The target was a plasmid stabilization system protein of the RelE/ParE family from Lachnospiraceae, and the binder was a nanobody.

Target: MIYNIISTEEMEILLDECIRYLIFKLKNKGAAQHLLEGVSQIYDMLETNPYVYKISQDYFMKSFEYHEAKVTGMDYVIIYKIVDKNVYILGIFHTLENYENKIRLFWKKDIF
Starting nanobody, numbered sequentially along the chain: EVQLVESGGGLVQAGGSLRLSCVASGITLDSRATAWYRQPPGNERDWVATIFRRITIYADSVKGRFTVSRDNAKNTLYLQMNSLEPEDTATYYCWDAKRRIWGQGTLVTVSS

Predicted starting complex, target first:
Amino acid sequence: MIYNIISTEEMEILLDECIRYLIFKLKNKGAAQHLLEGVSQIYDMLETNPYVYKISQDYFMKSFEYHEAKVTGMDYVIIYKIVDKNVYILGIFHTLENYENKIRLFWKKDIF
Amino acid sequence: EVQLVESGGGLVQAGGSLRLSCVASGITLDSRATAWYRQPPGNERDWVATIFRRITIYADSVKGRFTVSRDNAKNTLYLQMNSLEPEDTATYYCWDAKRRIWGQGTLVTVSS
Repeated sequence: MIYNIISTEEMEILLDECIRYLIFKLKNKGAAQHLLEGVSQIYDMLETNPYVYKISQDYFMKSFEYHEAKVTGMDYVIIYKIVDKNVYILGIFHTLENYENKIRLFWKKDIF
Repeated sequence: EVQLVESGGGLVQAGGSLRLSCVASGITLDSRATAWYRQPPGNERDWVATIFRRITIYADSVKGRFTVSRDNAKNTLYLQMNSLEPEDTATYYCWDAKRRIWGQGTLVTVSS
């Protein structure tokens, strides 16, 4: 079964922010290139195997069945949910930031 | 079968312009990370640019002179090369991150 991958507006904004941080703050275009490739690989996996990545252990995100996909070899995590045959990509975050709290704030603002 | 076919290379004088095309078959380009690389004579392949969704990133050596675009209706990736310099002489390849495949390349020669 093929799922429809829906990249939310917040995901597009957050990904751009990650890329800009890597390029301009860290001066590391190689990492930015690898991040884009890694995110693309997760999107491809989700088209056919969206349940391969575990549901979050965070209480709030678990209650909404949000999944966490770690970008291979990098400290980034993609948060997504599955609704019927659609996979909604909710955002991308650095694993060391408090992304669980950011997700909760986005939910309160009807971003999701 | 998945194929990437580059075209549009040729001989051009320094300061000139060329537009390269990469036509994809067997895959859809619009949701995947795709890239341009180039291989100068006798050297390794160098990264030129990557496009994923709304984000394009460029190597420093080509930023401001080269532009990547994608035509989803034609399933074609483009590289517009302006203000060409002799050091841009190379075989140019498109690359698909998911399938990890290369096209056969198209030769660009920039004369003084």

All structures and outcomes described here were computed, the outcomes from predicted interfaces; no binding was measured.

The first mutant carried three swaps in the starting nanobody: A to L at position 33 in CDR1, and F to S at position 52 and R to N at position 53 in CDR2. It underperformed the template in silico by a large margin, and the starting design was kept. In the template, A33 lay against the target's E37 and its backbone hydrogen-bonded to S40. F52 was packed among L15, L36, V39, S40 and Y43, while R53 formed a salt bridge with E12. The mutant had no reliable modelled pose, so its new contacts cannot be read. Small, polar serine probably could not replace the nonpolar surface of F52, though the three swaps were not separated.

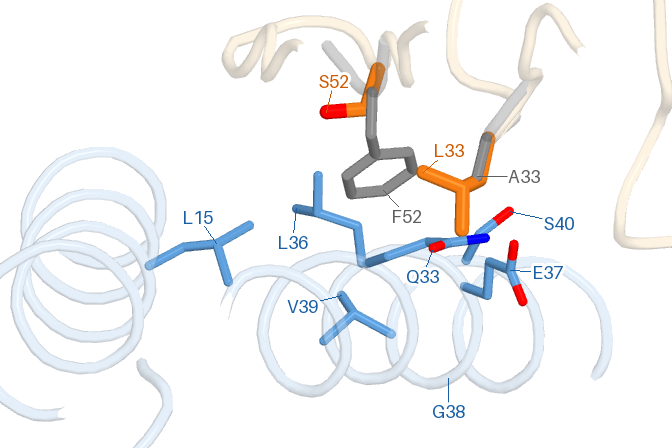
Close-up of F52S and A33L, with the old side chains in gray, the new ones in orange and target residues including L15, L36, E37 and V39 in blue. The close-ups each come from a single predicted structure, whose polar contacts are dashed; the discussion ignores those that don't recur across predictions.

The next mutant combined three CDR2 swaps: R to Q at position 53, I to W at position 57 and Y to V at position 58. Its predicted binding was stronger than the template's, so all three were carried forward. Q53 gave up the salt bridge with E12 and hydrogen-bonded to S7 instead. I57 had packed against I23, A32, Q33 and L36; W57 lay against D16, I19, R20 and L36, with a hydrogen bond to D16. V58 lost the backbone hydrogen bond that Y58 had made to K29, and only grazed F24. The pose shifted, and the binder's R32 gained a salt bridge with E47. The broad aromatic surface of W57 may have helped, but no single swap can be credited.

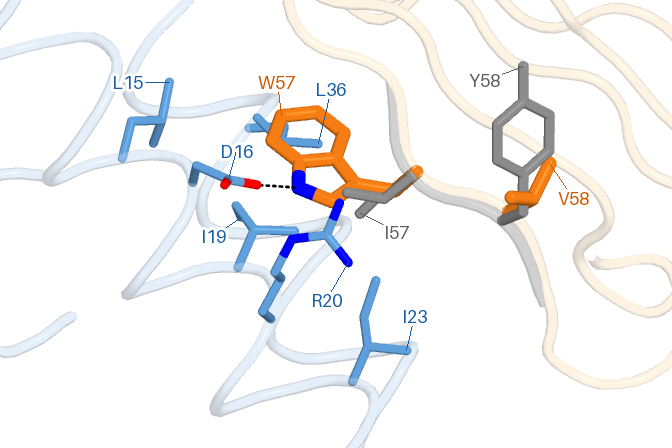
Close-up of I57W and Y58V, with the old binder laid onto the new pose and target residues including D16, I19, R20 and L36 drawn.

On this new template, a mutant took S to A at position 31 in CDR1, W to Q at position 57 and K to Y at position 98 in CDR3. Predicted binding was far weaker, and the template stood. S31 had made no steady contact, and A31 only brushed D16 and R20. Q57 left the D16, I19, R20 and L36 surface for K29, where its side chain hydrogen-bonded to the target's backbone. K98 had formed a salt bridge with D44; Y98 instead met S7, E12 and D16. The whole pose differed, perhaps because polar glutamine could not hold the nonpolar surface that tryptophan had covered.

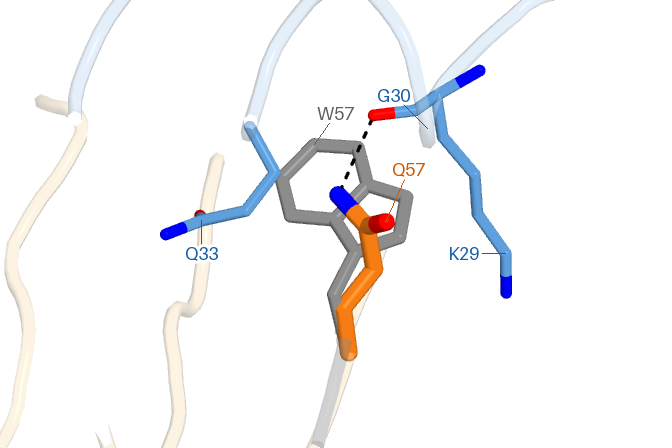
Close-up of W57Q, with the old binder laid onto the new pose and target residues K29, G30 and Q33 drawn.

Another mutant paired two CDR2 swaps, F to L at position 52 and Q to F at position 53, with A to R at position 97 in CDR3. It underperformed in silico by a wide margin and was dropped. The template's F52 was packed against L15, L36, V39 and Y43, Q53 hydrogen-bonded to S7, and A97 rested on E37. On charge alone, an arginine near E37 might have seemed welcome. No dependable pose emerged, however, so the contacts do not explain the loss.

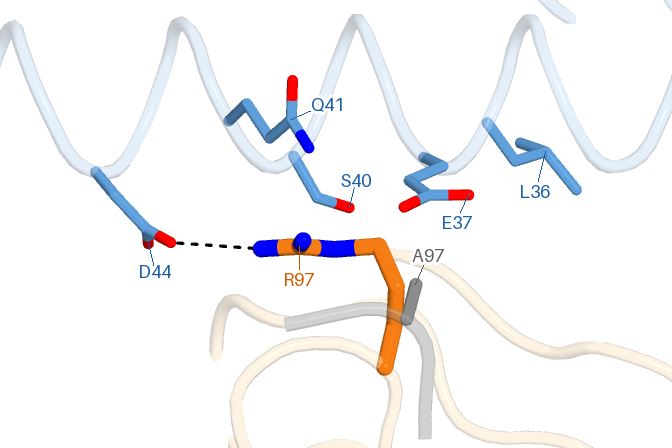
Close-up of A97R, with target residues L36, E37, S40, Q41 and D44 drawn.

W to L at position 57, K to Q at position 98 and R to D at position 100, the last two in CDR3, made up the following mutant. The template outperformed it by far and was retained. L57 settled against I23, A32, Q33 and L36, the same residues that I57 had met in the starting design, and lost the hydrogen bond to D16. Q98 still hydrogen-bonded to D44 and also to S40, but D100 made no steady contact where R100 had formed a salt bridge with E37. As the pose shifted, R32 lost its salt bridge with E47. The loss of positive charge facing an acidic part of the target is a likely contributor, though W57L changed at the same time.

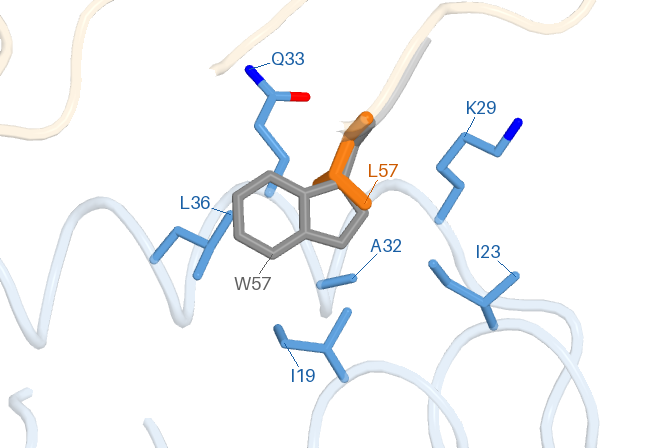
Close-up of W57L, with the old binder laid onto the new pose and target residues including I19, I23, Q33 and L36 drawn.

The next mutant carried Q to K at position 53, A to F at position 97 and R to T at position 99 in CDR3. Its predicted binding was weaker, and the template remained in place. K53 exchanged the hydrogen bond with S7 for light touches on S7 and E12. F97 widened the contact from E37 alone to Q33, L36 and E37, while position 99 made no steady contact before or after. Elsewhere, R32 lost its packing on S40 and its salt bridge with E47, and A33 lost its backbone hydrogen bond to S40. The larger side chain at position 97 may have gained its contacts at the expense of CDR1.

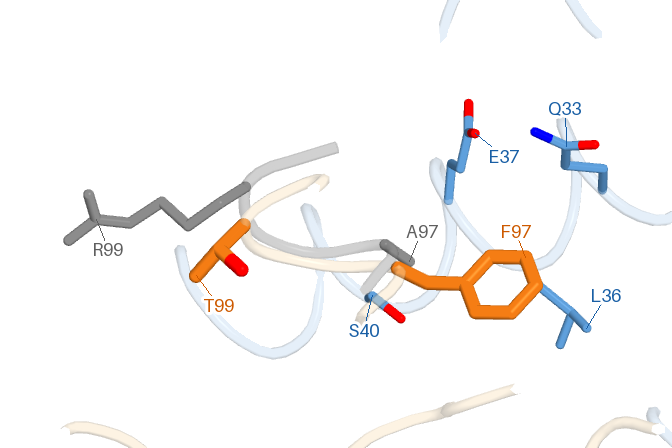
Close-up of A97F and R99T, with target residues Q33, L36, E37 and S40 drawn.

R to K at position 32 in CDR1 was then combined with F to S at position 52 and R to F at position 54 in CDR2. This mutant underperformed the template in silico, and none of its swaps was kept. R32 had lain against S40 and Y43, with salt bridges to D44 and E47; K32 paired with E12 instead. S52 made no steady contact at all, whereas F54 packed against R20. The pose was a different one. Keeping the positive charge at position 32 did not preserve the old arrangement, and the loss of F52's nonpolar surface probably contributed.

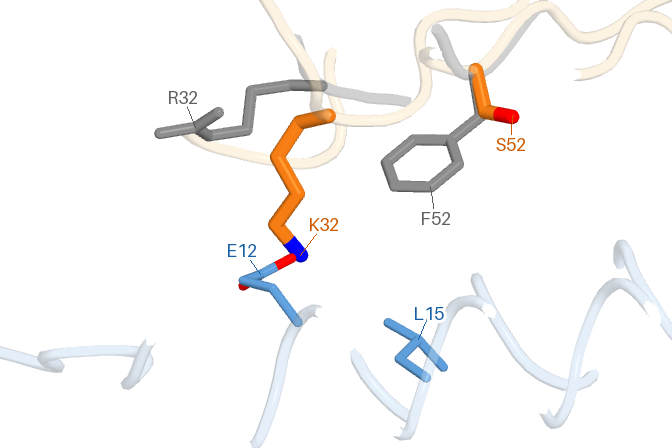
Close-up of R32K and F52S, with the old binder laid onto the new pose and target residues E12 and L15 drawn.

Two CDR2 swaps formed the next mutant: I to L at position 55 and W to F at position 57. It outperformed the template in silico, and both became part of the new one. L55 kept the contacts of I55 with E12 and D16 and added L15. F57 lost the hydrogen bond to D16, but it stayed against D16, I19, R20 and L36 and also reached I23. The binder's W47 and T50 gained hydrogen bonds to Q33, while Y37 lost its own to Q33 and K98 lost its salt bridge with D44. The added nonpolar contacts plausibly outweighed the lost polar ones.

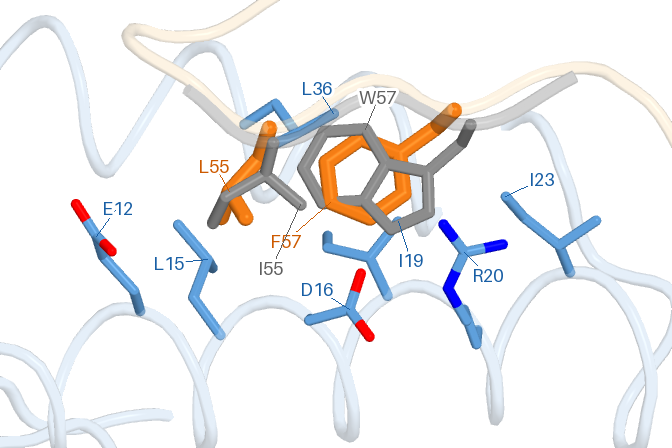
Close-up of W57F and I55L, with target residues including L15, D16, I19, I23 and L36 drawn.

From this template came a mutant with F to L at position 57 and V to R at position 58. Predicted binding was much weaker, so F57 and V58 stayed. L57 kept only I19 of the five residues that F57 had packed against. R58 made no steady contact, where V58 had lightly touched I23 and F24. W47 and T50 also lost their hydrogen bonds to Q33, and R32 its salt bridge with D44. Leucine was probably too small to cover the surface that phenylalanine had filled, although the added charge at position 58 may have mattered too.

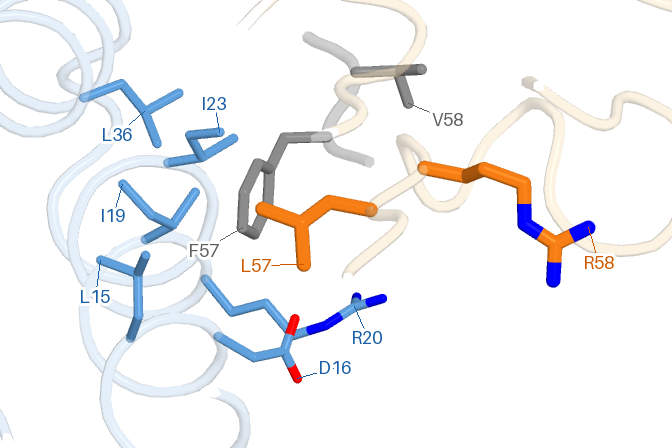
Close-up of F57L and V58R, with target residues including D16, I19, R20, I23 and L36 drawn.

Another mutant changed three CDR2 positions at once: F to L at position 52, L to W at position 55 and F to Y at position 57. It fell far below the template in silico and was set aside. In the template, F52 sat among L15, L36, V39, S40 and Y43, L55 touched E12, L15 and D16, and F57 spanned D16 to L36 along the helices. The model offered no trustworthy pose for the mutant. Tryptophan may have been too bulky at position 55, but the cause cannot be isolated.

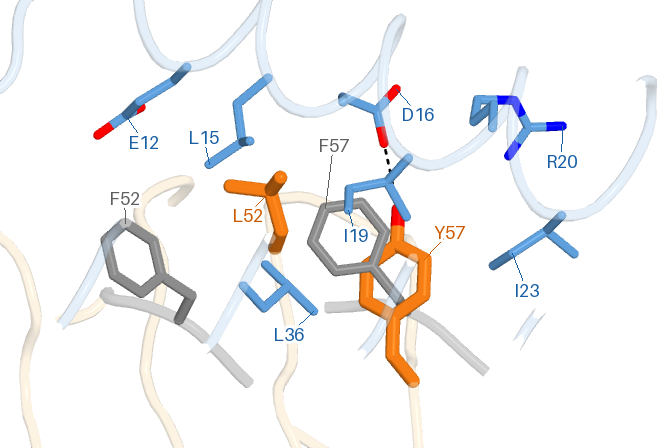
Close-up of F57Y and F52L, with target residues including L15, I19, I23 and L36 drawn.

R to Y at position 32 and A to L at position 35, both in CDR1, were next joined with L to F at position 55. Here too the mutant underperformed by a large margin, and the template was unchanged. R32 had held a salt bridge with D44, A35 had just reached Q33, and L55 had packed against E12, L15 and D16. None of the replacements could be placed with confidence. Tyrosine lacks the positive charge that had paired with D44, which may be part of the reason.

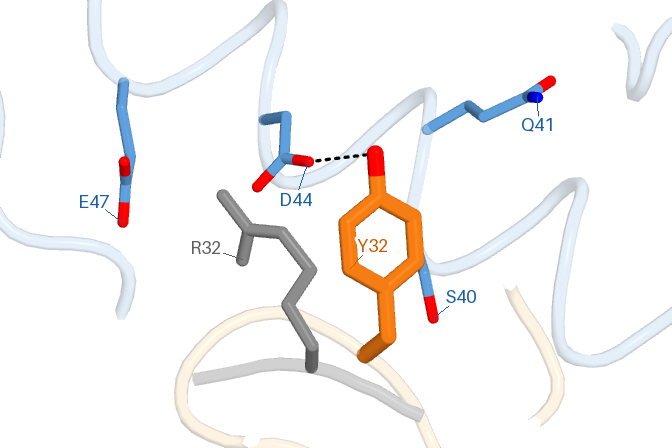
Close-up of R32Y, with target residues S40, Q41, D44 and E47 drawn.

The following mutant carried A to F at position 33, F to W at position 57 and R to D at position 100. Predicted binding was stronger than the template's, and all three swaps were adopted. A33 had touched L36 and made a backbone hydrogen bond to S40; F33 lost that bond but packed against Q33, L36 and E37. W57 regained the hydrogen bond to D16 and kept I19, R20 and L36. D100 made no steady contact, where R100 had only skimmed E37 and Q41. R32 gained a hydrogen bond to S40, and Y37 recovered one to Q33, while W47 and T50 lost theirs. The larger nonpolar surface at position 33 is a plausible source of the gain, but the swaps were not tested apart.

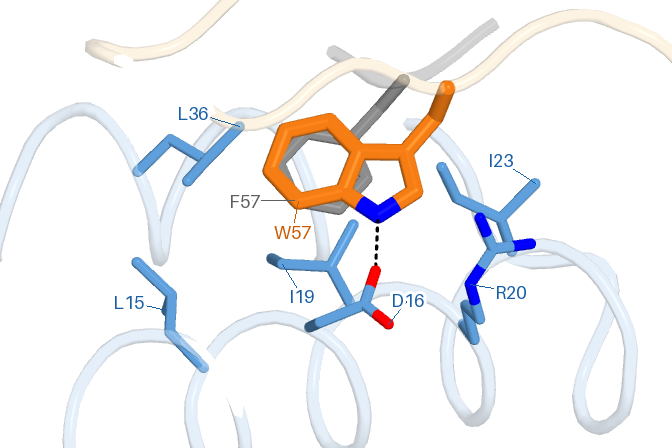
Close-up of F57W, with target residues including D16, I19, R20 and L36 drawn.

In CDR1 alone, a mutant then took R to L at position 32 and F to M at position 33. It was far weaker in predicted binding, and the template held. R32 had hydrogen-bonded to S40, including its backbone, packed against Y43 and formed salt bridges with D44 and E47; L32 made no steady contact. M33 kept L36 and E37 but lost Q33. K98 regained a salt bridge with D44, which evidently did not compensate. The likeliest reason is that uncharged leucine could not pair with D44 and E47.

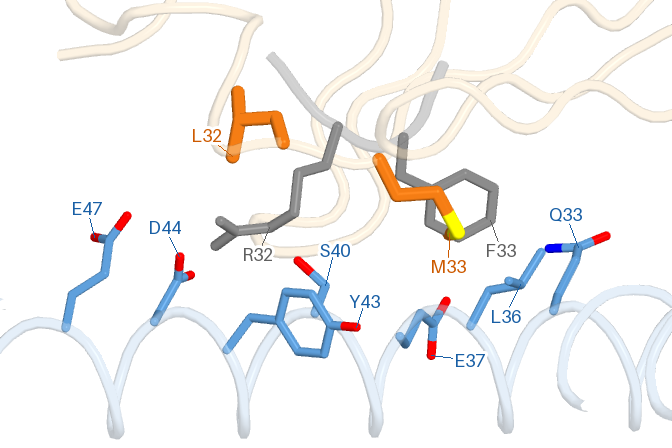
Close-up of F33M and R32L, with target residues including L36, E37, S40, D44 and E47 drawn.

Tyrosine was then placed at three positions together: R to Y at position 32, L to Y at position 55 and K to Y at position 98. The mutant underperformed in silico by a large margin and was not kept. It replaced the well-connected R32, L55 with its contacts to E12, L15 and D16, and K98, which had only a slight touch on D44. No reliable pose was found. Removing two positive charges near acidic residues probably hurt, but the share of each swap is unknown.

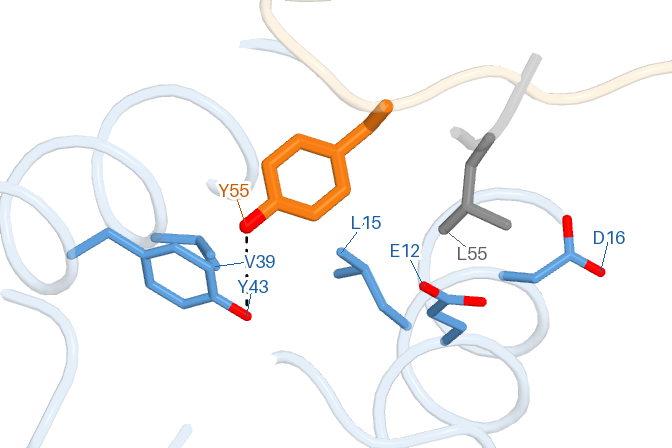
Close-up of L55Y, with target residues E12, L15, D16, V39 and Y43 drawn.

Three CDR2 swaps came next: F to W at position 52, R to M at position 54 and L to F at position 55. Predicted binding was again far weaker than the template's, which stayed as it was. F52 had packed against L15, L36, V39 and S40, with L55 nearby on E12, L15 and D16; R54 had only brushed E12. The mutant's pose was too uncertain to interpret. Two larger aromatic side chains may have crowded the surface around L15.

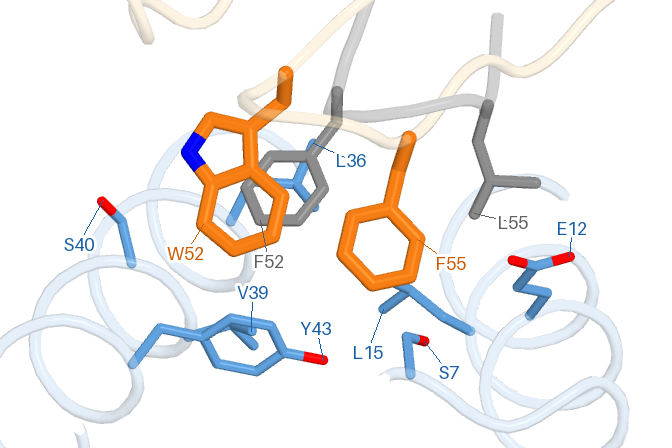
Close-up of F52W and L55F, with target residues including E12, L15, L36 and V39 drawn.

A further mutant placed asparagine at two CDR2 positions: R to N at position 54 and L to N at position 55. It underperformed the template by a wide margin, and neither swap was carried forward. N54 gained a hydrogen bond to E12, and the side chain of N55 formed one to E12's backbone, but contact with L15 and D16 from position 55 was lost. R32 also lost its hydrogen bond to S40 and its salt bridge with D44. Polar asparagine was probably a poor match for nonpolar L15.

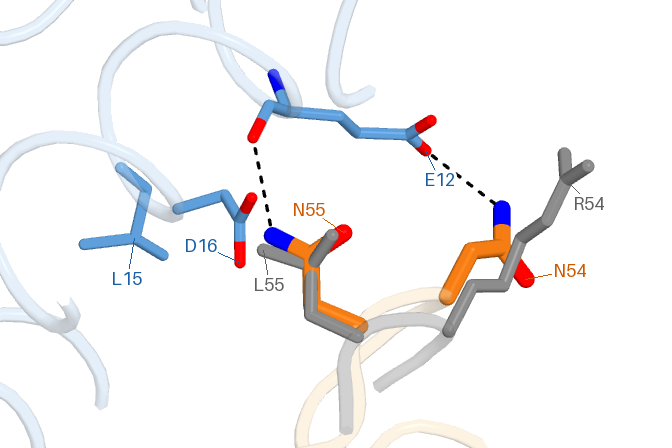
Close-up of L55N and R54N, with target residues E12, L15 and D16 drawn.

The best design overall was therefore the mutant that introduced F33, W57 and D100, which also retained Q53, L55 and V58 from earlier swaps. Its predicted binding was far stronger than that of the starting nanobody.

Best design: EVQLVESGGGLVQAGGSLRLSCVASGITLDSRFTAWYRQPPGNERDWVATIFQRLTWVADSVKGRFTVSRDNAKNTLYLQMNSLEPEDTATYYCWDAKRDIWGQGTLVTVSS

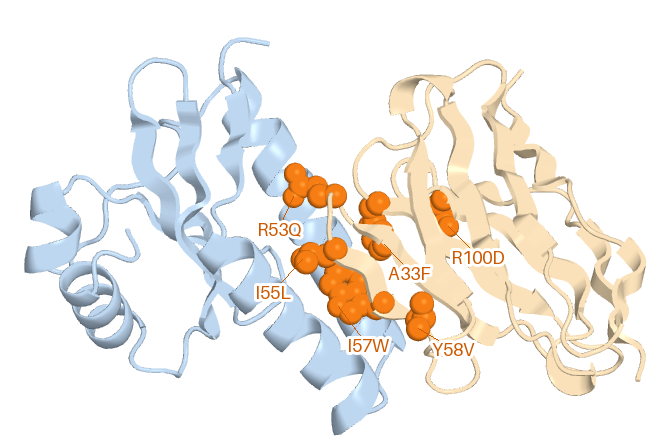
The whole complex of the best design, with the target in pale blue, the binder in pale orange and the side chains that differ from the start as orange spheres.

For this target, the predictions favor a nonpolar CDR2 surface flanked by a positively charged CDR1. Position 57 wants a large aromatic side chain against I19, R20 and L36: tryptophan and phenylalanine both appeared in improved designs, while leucine, glutamine and tyrosine appeared only in weaker ones, always alongside other swaps. Position 55 favors leucine beside L15; tryptophan, phenylalanine, tyrosine and asparagine there all accompanied large losses. Phenylalanine is favored at position 52, among L15, L36 and V39, since serine, leucine and tryptophan each came with weaker predictions.

In CDR1, arginine at position 32 suits S40, D44 and E47, and lysine, leucine and tyrosine did not replace it successfully. Phenylalanine at position 33 is favored against Q33, L36 and E37, though it arrived with other swaps. Glutamine at position 53 can reach S7, but its own contribution remains untested. Aspartate at position 100 occurred in both a weaker and a stronger mutant and made no steady contact, so it supports no firm rule. Above all, the predictions advise against polar or undersized side chains in the nonpolar centre, extra bulk at position 55 and loss of the positive charge at position 32.